The target is the DNA-binding protein H-NS-like C-terminal domain-containing protein from Thauera propionica.

Target sequence: MTSAELQALIEQRNELDAKIAQLKADKRKEAVQQARSLIADFELTAEELFGKAKSAEKVARKKPTAKYRCPETGAEWSGMGRPPRWTEGKNLDDLRI

Starting minibinder sequence: SSDEKRASIIRVAARIRRLINIIVEINPGNEEEQREVQNLKNELREIRQSPSESGLREVRRVLIELIRLLIIVIHN

Folding the sequences together gives this model.
Amino acid sequence: MTSAELQALIEQRNELDAKIAQLKADKRKEAVQQARSLIADFELTAEELFGKAKSAEKVARKKPTAKYRCPETGAEWSGMGRPPRWTEGKNLDDLRI
Amino acid sequence: SSDEKRASIIRVAARIRRLINIIVEINPGNEEEQREVQNLKNELREIRQSPSESGLREVRRVLIELIRLLIIVIHN
Repeated sequence: MTSAELQALIEQRNELDAKIAQLKADKRKEAVQQARSLIADFELTAEELFGKAKSAEKVARKKPTAKYRCPETGAEWSGMGRPPRWTEGKNLDDLRI
Repeated sequence: SSDEKRASIIRVAARIRRLINIIVEINPGNEEEQREVQNLKNELREIRQSPSESGLREVRRVLIELIRLLIIVIHN
């Protein structure tokens, strides 16, 4: 293989790489445009779309496990913060899960 | 009407399927992401084959998952 043949192949590779990059950039623009249209049509919110943070927040809230449960309604309380009104006047040991 | 809801679900599912195909052409992703793409395609196929009253809720969930995937793909 001559030096000229190698250089020609390198130039051809570079041209193909540039075309691929351009096509991918065009496809990316199309994907974003279609996603924006679908977001608008479904009225999706940033909160719903970035649910990773919301899911992590939900998991963090669930890490304090429920310690008490209302037998009448099924409401649960972790024991942290202000006691719910359904615990008033009751022995918390009777409500423990 | 029921027929109009069904037609709407089918049209939206087709739009979402086209977006999935574009995302794969840009970047097929790692094995976990490829598996998620296949799951989304399967869910859309089921929705199109048997559109139900819950169909728009199902399409909305698939769309949310797809947009999250798109964000990952375009930032890599």

Every structure here, and every gain, loss or tie in binding, is computed rather than measured.

## Step 1: I22N+E25D

Does I22N+E25D make this a better binder?

Result: No, it is predicted to be about the same, and the starting design remains the running best. In the binder's first helix, I22 rests against target K27, E30 and A31. N22 trades those contacts for a hydrogen bond to target Q34, and the binder settles differently. The shorter D25 keeps the salt bridge to target K27. The new polar contact may offset the lost packing.

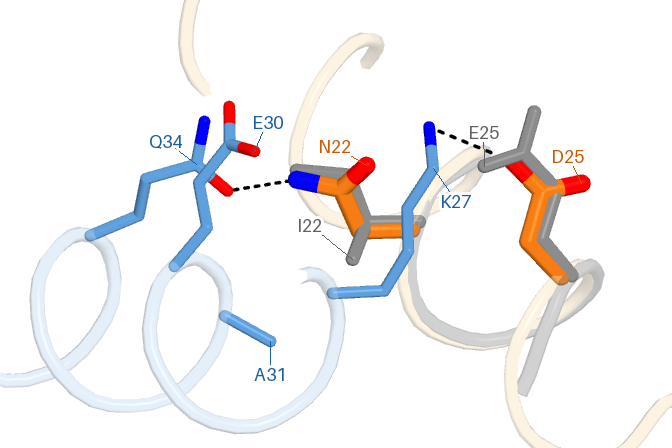
I22N+E25D near target K27, E30, A31 and Q34, with the old binder overlaid on the new pose, old side chains gray, new ones orange and target residues blue. Each close-up shows one of several predicted models, with close polar atoms joined by dashes; the discussion ignores those that don't recur across predictions.

## Step 2: R18Y+G29E+I74L

What does R18Y+G29E+I74L do to the interaction with the target?

Result: It tightens the predicted interaction, and this variant becomes the running best. On helix 1, R18 only grazes target Q34, whereas Y18 lays its ring against E30 and Q34 and hydrogen-bonds to E30. On helix 3, L74 keeps the contact with target R28 and adds a hydrogen bond through its backbone. E29, in a loop, finds no lasting partner. The tyrosine is a plausible contributor, but three residues change and the binder repositions.

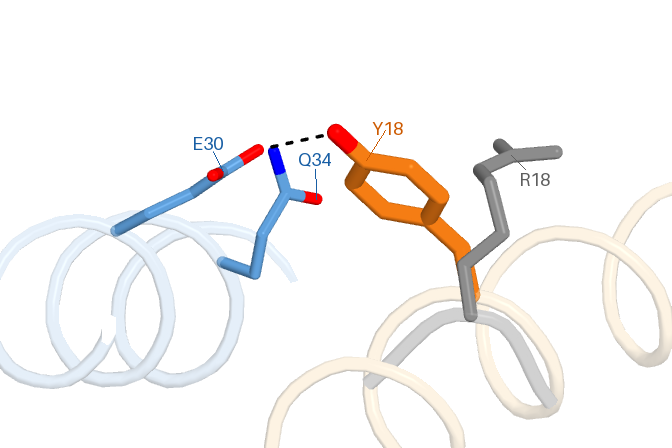
R18Y beside target E30 and Q34.

## Step 3: R15M+Y18F

Is binding tighter or looser after R15M+Y18F?

Result: Much looser, by prediction, so neither mutation is kept. Binder R15, on helix 1, hydrogen-bonds to target S37 and forms a salt bridge with D41, but M15 retains only the contact with target L38. F18 still lies against target E30 and Q34 but lacks the hydroxyl that bonds to E30. The binder also moves. Nonpolar contact alone seems a poor substitute along this polar edge.

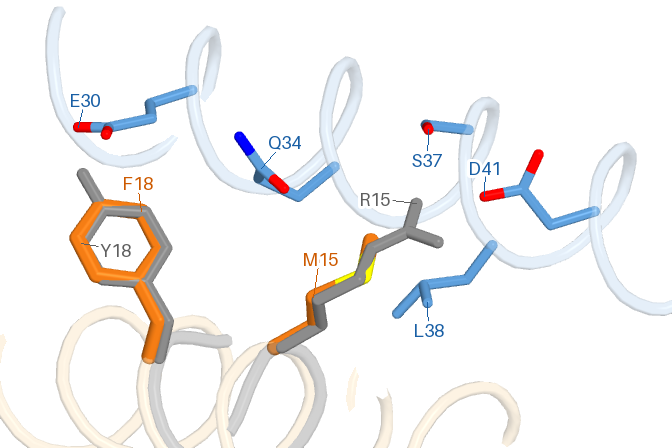
R15M+Y18F with target E30, Q34, S37, L38 and D41, the old binder overlaid on the new pose.

## Step 4: L19K+L70I

Is it correct to say that L19K+L70I outperforms the running best?

Result: Incorrect; it is predicted to underperform badly and is dropped. Binder L19 (helix 1) and L70 (helix 3) both cover target A31, and L19 also reaches A35. K19 turns to target Q34 and L38, while I70 moves to A35. Although contacts appear elsewhere, binder R15 and Y18 lose their hydrogen bonds. A charged lysine probably suits this nonpolar alanine patch poorly.

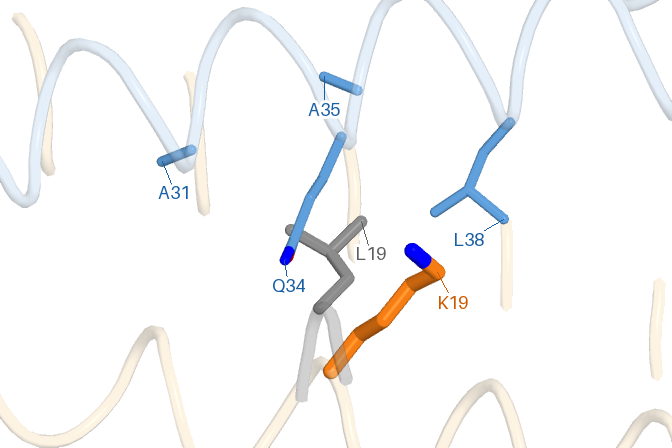
L19K among target A31, Q34, A35 and L38.

## Step 5: I64S+N76Y

Does I64S+N76Y improve the binder?

Result: No, the prediction is far worse, and the running best stands. On helix 3, I64 nestles against target L44, E48 and L49, which the small, polar S64 hardly reaches. At the binder's C terminus, Y76 only brushes target R28, as N76 does. The binder changes position, and the lost hydrophobic bulk at 64 is the likelier cause of the decline.

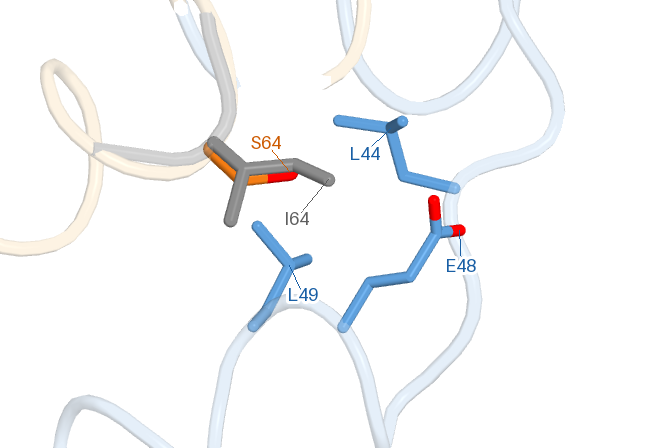
I64S facing target L44, E48 and L49.

## Step 6: V12N+I22L

How does V12N+I22L affect the interaction?

Result: The modelled interaction tightens, giving a new running best. Both mutations lie on helix 1. N12 touches target F42 just as valine does, while L22 keeps target E30 and A31 and exchanges K27 for Q34. Elsewhere, binder L19 gains target L38, binder V59 gains F42, and binder E29 forms a salt bridge with K24. The benefit may come from a better overall fit.

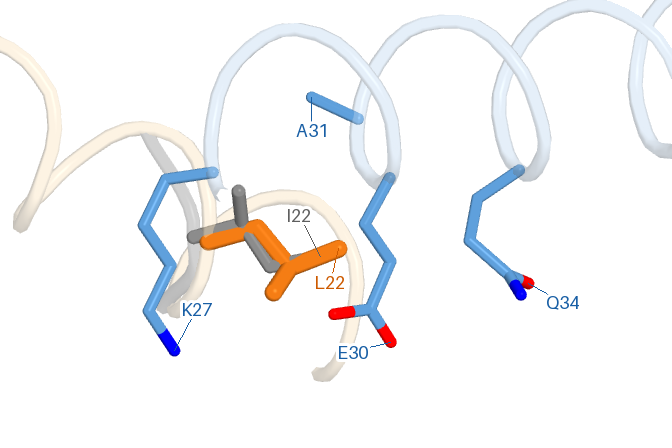
I22L with target K27, E30, A31 and Q34.

## Step 7: N30S+L56R+V59L

Tighter or looser after N30S+L56R+V59L?

Result: Neither, really, in the prediction, so the running best is unchanged. Binder loop position 30 stays clear of the target. On helix 3, R56 reaches target F42 and hydrogen-bonds to the backbone of D41, where L56 has no regular contact. L59 meets F42 as V59 does. Losses elsewhere, including the salt bridge from binder E29 to target K24, may cancel the gains.

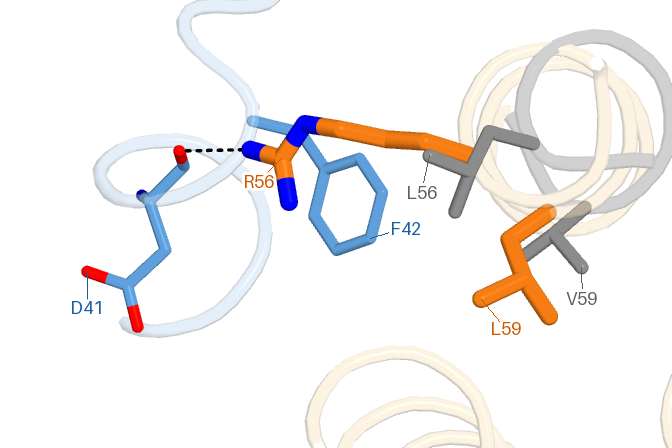
L56R+V59L next to target D41 and F42.

## Step 8: R15Q+R60L

Does the R15Q+R60L variant outperform the running best?

Result: No, it underperforms in the computation and is set aside. Q15 preserves the contacts with target S37 and L38 but cannot form the salt bridge to D41. On helix 3, R60 lies across target F42 and L44, hydrogen-bonds to the backbone of F42 and E43, and pairs with E48. L60 keeps only F42, and the binder shifts. Removing two positive charges from beside acidic residues probably explains the loss.

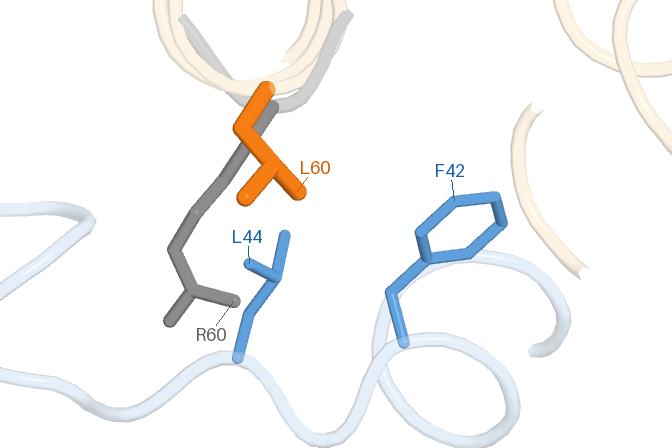
R60L near target F42 and L44, with the old binder superimposed on the new pose.

## Step 9: I20L+N76Q

Is the binder any better with I20L+N76Q?

Result: No, it is predicted to be much the same, and the mutations are not retained. Position 20, on helix 1, does not engage the target with either side chain. Q76 gives up the faint contact of N76 with target R28, and binder L19 slips off target L38. Conservative changes at the margins seem to matter little here.

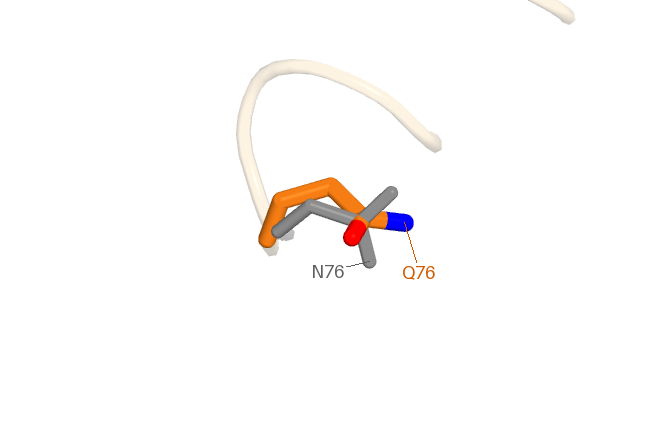
N76Q, with the old binder overlaid on the new pose and no target residue near enough to draw.

## Step 10: E25D+V37A

What happens to the interaction with E25D+V37A?

Result: It is predicted to tighten, and this becomes the running best. Like glutamate, D25 lies against target K27 and forms a salt bridge with it. Position 37, on the binder's second helix, has no consistent target contact before or after. The contacts do not explain the gain, and since E25D was also part of the tie in step 1, it cannot simply be given the credit.

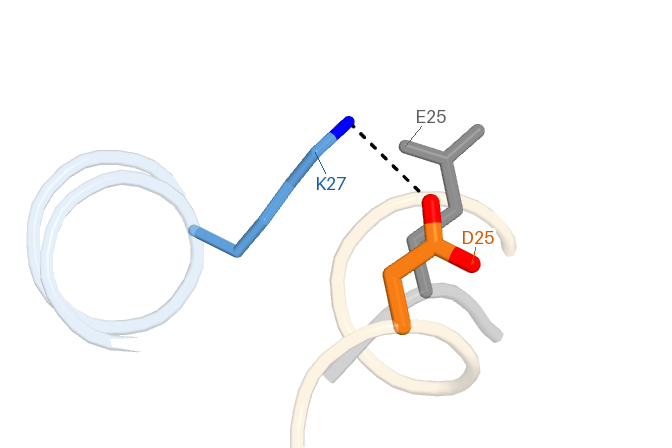
E25D beside target K27.

## Step 11: L19I+I67F

Does L19I+I67F leave binding tighter or looser?

Result: Neither; predicted binding holds, and so does the running best. I19 keeps target A31 and A35 and adds Q34. On helix 3, F67 keeps target I39 and L49 and exchanges A35 for F50, which binder I71 no longer touches. Other contacts come and go, with the salt bridge to target K24 among the losses. Both sites appear to tolerate these hydrophobic swaps.

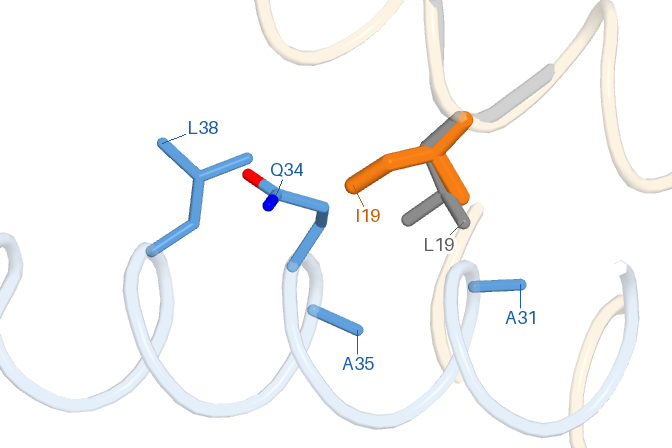
L19I with target A31, Q34, A35 and L38, the old binder overlaid on the new pose.

## Step 12: Y18R+L19I+L22W

Is it fair to say that Y18R+L19I+L22W beats the running best?

Result: No, it is predicted to fall short and is discarded. R18 loses the tyrosine's hydrogen bond and packing with target E30. I19 touches target Q34 and A35 but leaves A31. The bulky W22 reaches target K27 and R28, which binder I26 loses. With L19I tolerated in step 11, the missing tyrosine and crowding by tryptophan are the stronger suspects.

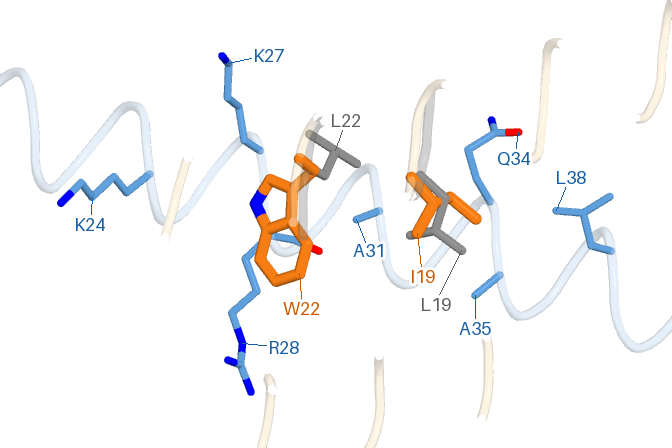
L19I+L22W among target K24, K27, R28, A31, Q34, A35 and L38, with the old binder superimposed on the new pose.

## Step 13: N12A+L63K+R68L

Does N12A+L63K+R68L make a better binder?

Result: No, a far worse one by prediction, and it is not kept. The variant cannot be placed reliably on the target, so only the old contacts offer clues. Binder N12 touches target F42. On helix 3, L63 sits among target L38, F42 and L44, and R68 hydrogen-bonds to the backbone of E48 and L49. Lysine would put a charge in that hydrophobic cluster, and the side chain of L68 cannot donate hydrogen bonds.

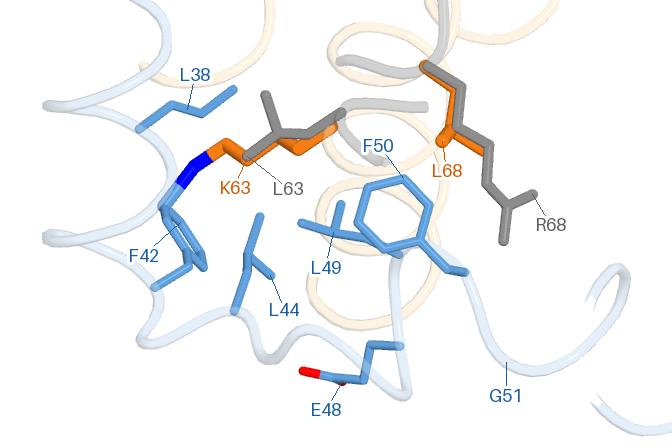
L63K+R68L with target L38, F42, L44, E48, L49, F50 and G51.

## Step 14: R60L+L74Q

What does R60L+L74Q do to the interaction?

Result: It loosens the modelled interaction greatly, so the running best stays. L60 touches target L38, F42 and L44 but makes none of the arginine's polar bonds. Q74 loses the leucine's hold on target R28 and V32. The binder rearranges, bringing its L56 and R57 to target F42 while its L63 leaves L38. Weakening two widely spaced anchors of helix 3 may account for the large drop.

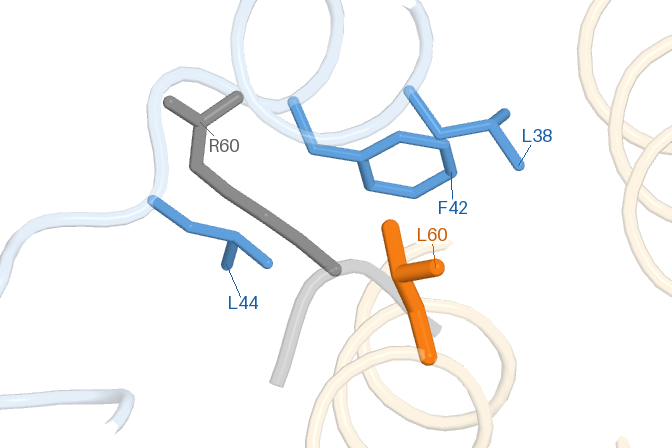
R60L near target L38, F42 and L44, with the old binder overlaid on the new pose.

## Step 15: N12W+L63A

Is binding tighter or looser with N12W+L63A?

Result: Looser, as computed, and the variant is dropped. W12 spreads over target L38, D41 and F42, where N12 meets only F42. A63 keeps F42 but loses target L38 and L44, and binder I67 leaves A35. Extra bulk at the rim apparently does not make up for a gap in the hydrophobic center.

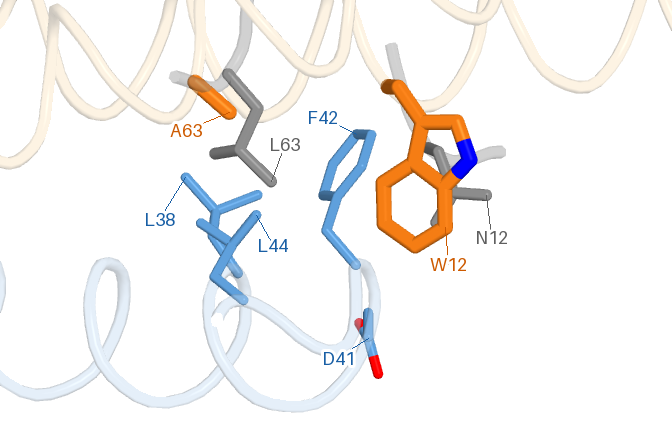
N12W+L63A with target L38, D41, F42 and L44.

## Step 16: I64V+L74K

Would it be correct to rank I64V+L74K above the running best?

Result: Incorrect; its predicted binding is weaker, and it is not adopted. V64 touches the same target residues as isoleucine, L44, E48 and L49, with one carbon fewer. K74 keeps target V32 but loses both the packing and the backbone hydrogen bond with R28. Repulsion between lysine and that arginine could contribute, as could a looser fit at 64.

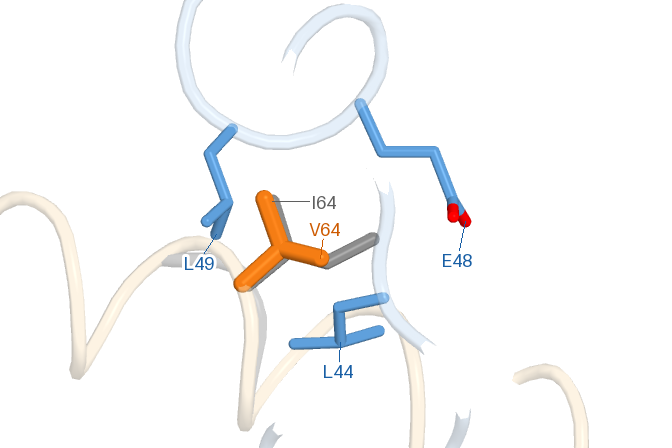
I64V against target L44, E48 and L49.

## Step 17: L22H+R68F

Does L22H+R68F give a better binder?

Result: No, a worse one in the prediction, leaving the running best in place. H22 keeps target E30 but loses A31, and neighboring binder Y18 lets go of E30. F68 lies against the target's L49 and V59 but cannot reproduce the arginine's hydrogen bonds to the backbone of E48 and L49. The new ring contacts seem not to repay the lost polar bonds.

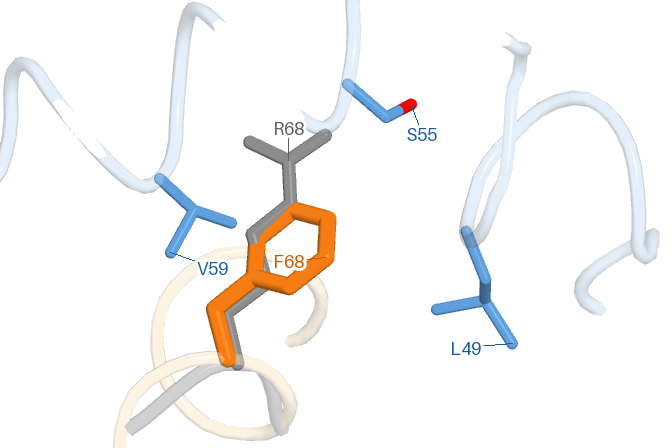
R68F near target L49, S55 and V59, with the old binder superimposed on the new pose.

## Step 18: R60I+L63Y

How does the interaction respond to R60I+L63Y?

Result: It is predicted to loosen sharply, and neither mutation carries forward. I60 retains only target F42, giving up the salt bridge to E48 and the backbone hydrogen bonds. Y63 touches target L38, I39 and F42 and hydrogen-bonds to the backbone of A35, but loses L44. Neither position now covers L44, which may compound the loss of the arginine.

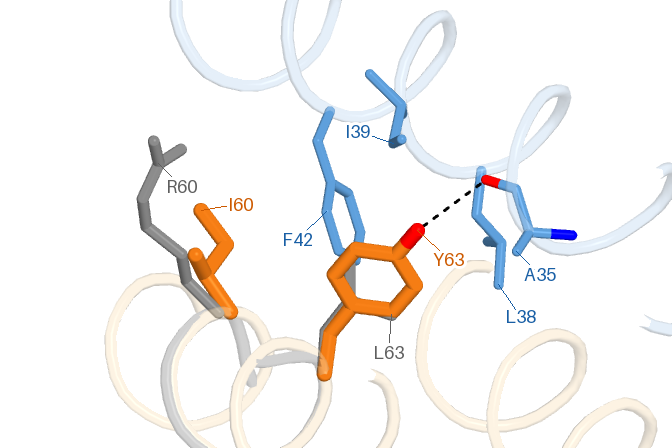
R60I+L63Y with target A35, L38, I39 and F42, the old binder overlaid on the new pose.

## Step 19: R15W+R60M+L70A

Tighter or looser binding after R15W+R60M+L70A?

Result: Far looser, by prediction, and the running best is retained. No dependable binding position emerges for this variant. W15 and M60 remove the charges that pair with target D41 and E48, and A70 shortens the side chain covering target A31. Any of these could contribute, though the outcome fits the earlier losses whenever either arginine is replaced.

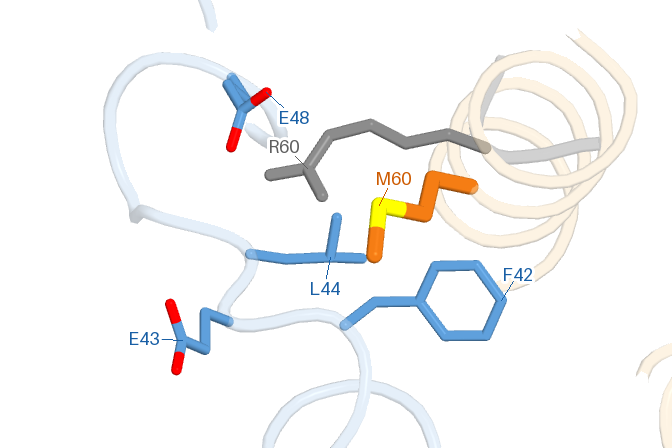
R60M near target F42, E43, L44 and E48, with the variant overlaid on the earlier design's pose.

## The overall best design

The best design comes from step 10 and carries V12N+R18Y+I22L+E25D+G29E+V37A+I74L. It is predicted to bind far better than the starting design, with a confidently modelled interface.

Final sequence: SSDEKRASIIRNAARIRYLINLIVDINPENEEEQREAQNLKNELREIRQSPSESGLREVRRVLIELIRLLIIVLHN

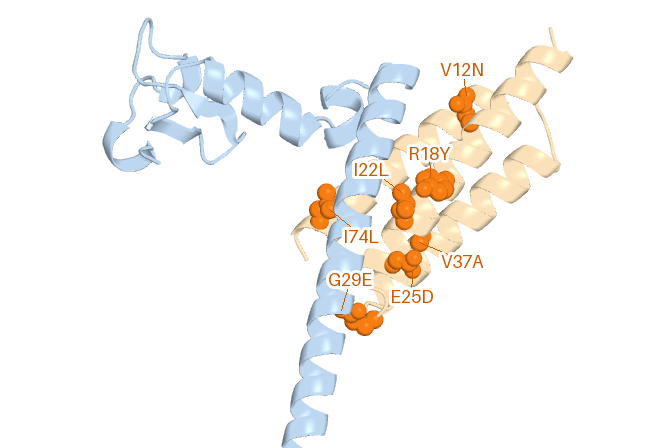
The final complex, with the target pale blue, the binder pale orange and side chains that differ from the start as orange spheres.

## What this target wants

Every step combines mutations, so preferences at single positions are inferences. The predictions favor a hydrophobic core built from binder helices 1 and 3. Binder L63, I64, I67 and I71 cover target L38, I39, F42, L44, L49 and F50, while binder L19, L22 and L70 surround target A31, and binder L74 meets target R28 and V32. Medium-sized aliphatic side chains suit these sites, with I19 and F67 tolerated together.

Around that core, the predictions favor specific polar partners: binder R15 for target S37 and D41, R60 for E48 and the backbone of F42 and E43, and R68 for the backbone of E48 and L49. Every variant that replaces one of these arginines fares worse. Binder Y18 offers both a ring and a hydroxyl to target E30, and acidic residues at binder positions 25 and 29 pair with target K27 and K24.

The predictions argue against lysine at binder positions 19, 63 and 74, glutamine at 74, smaller side chains at 63 and 64, and large rings at 22 and 63. They also give no support to trading the binder's salt bridges and hydrogen bonds for extra nonpolar contact.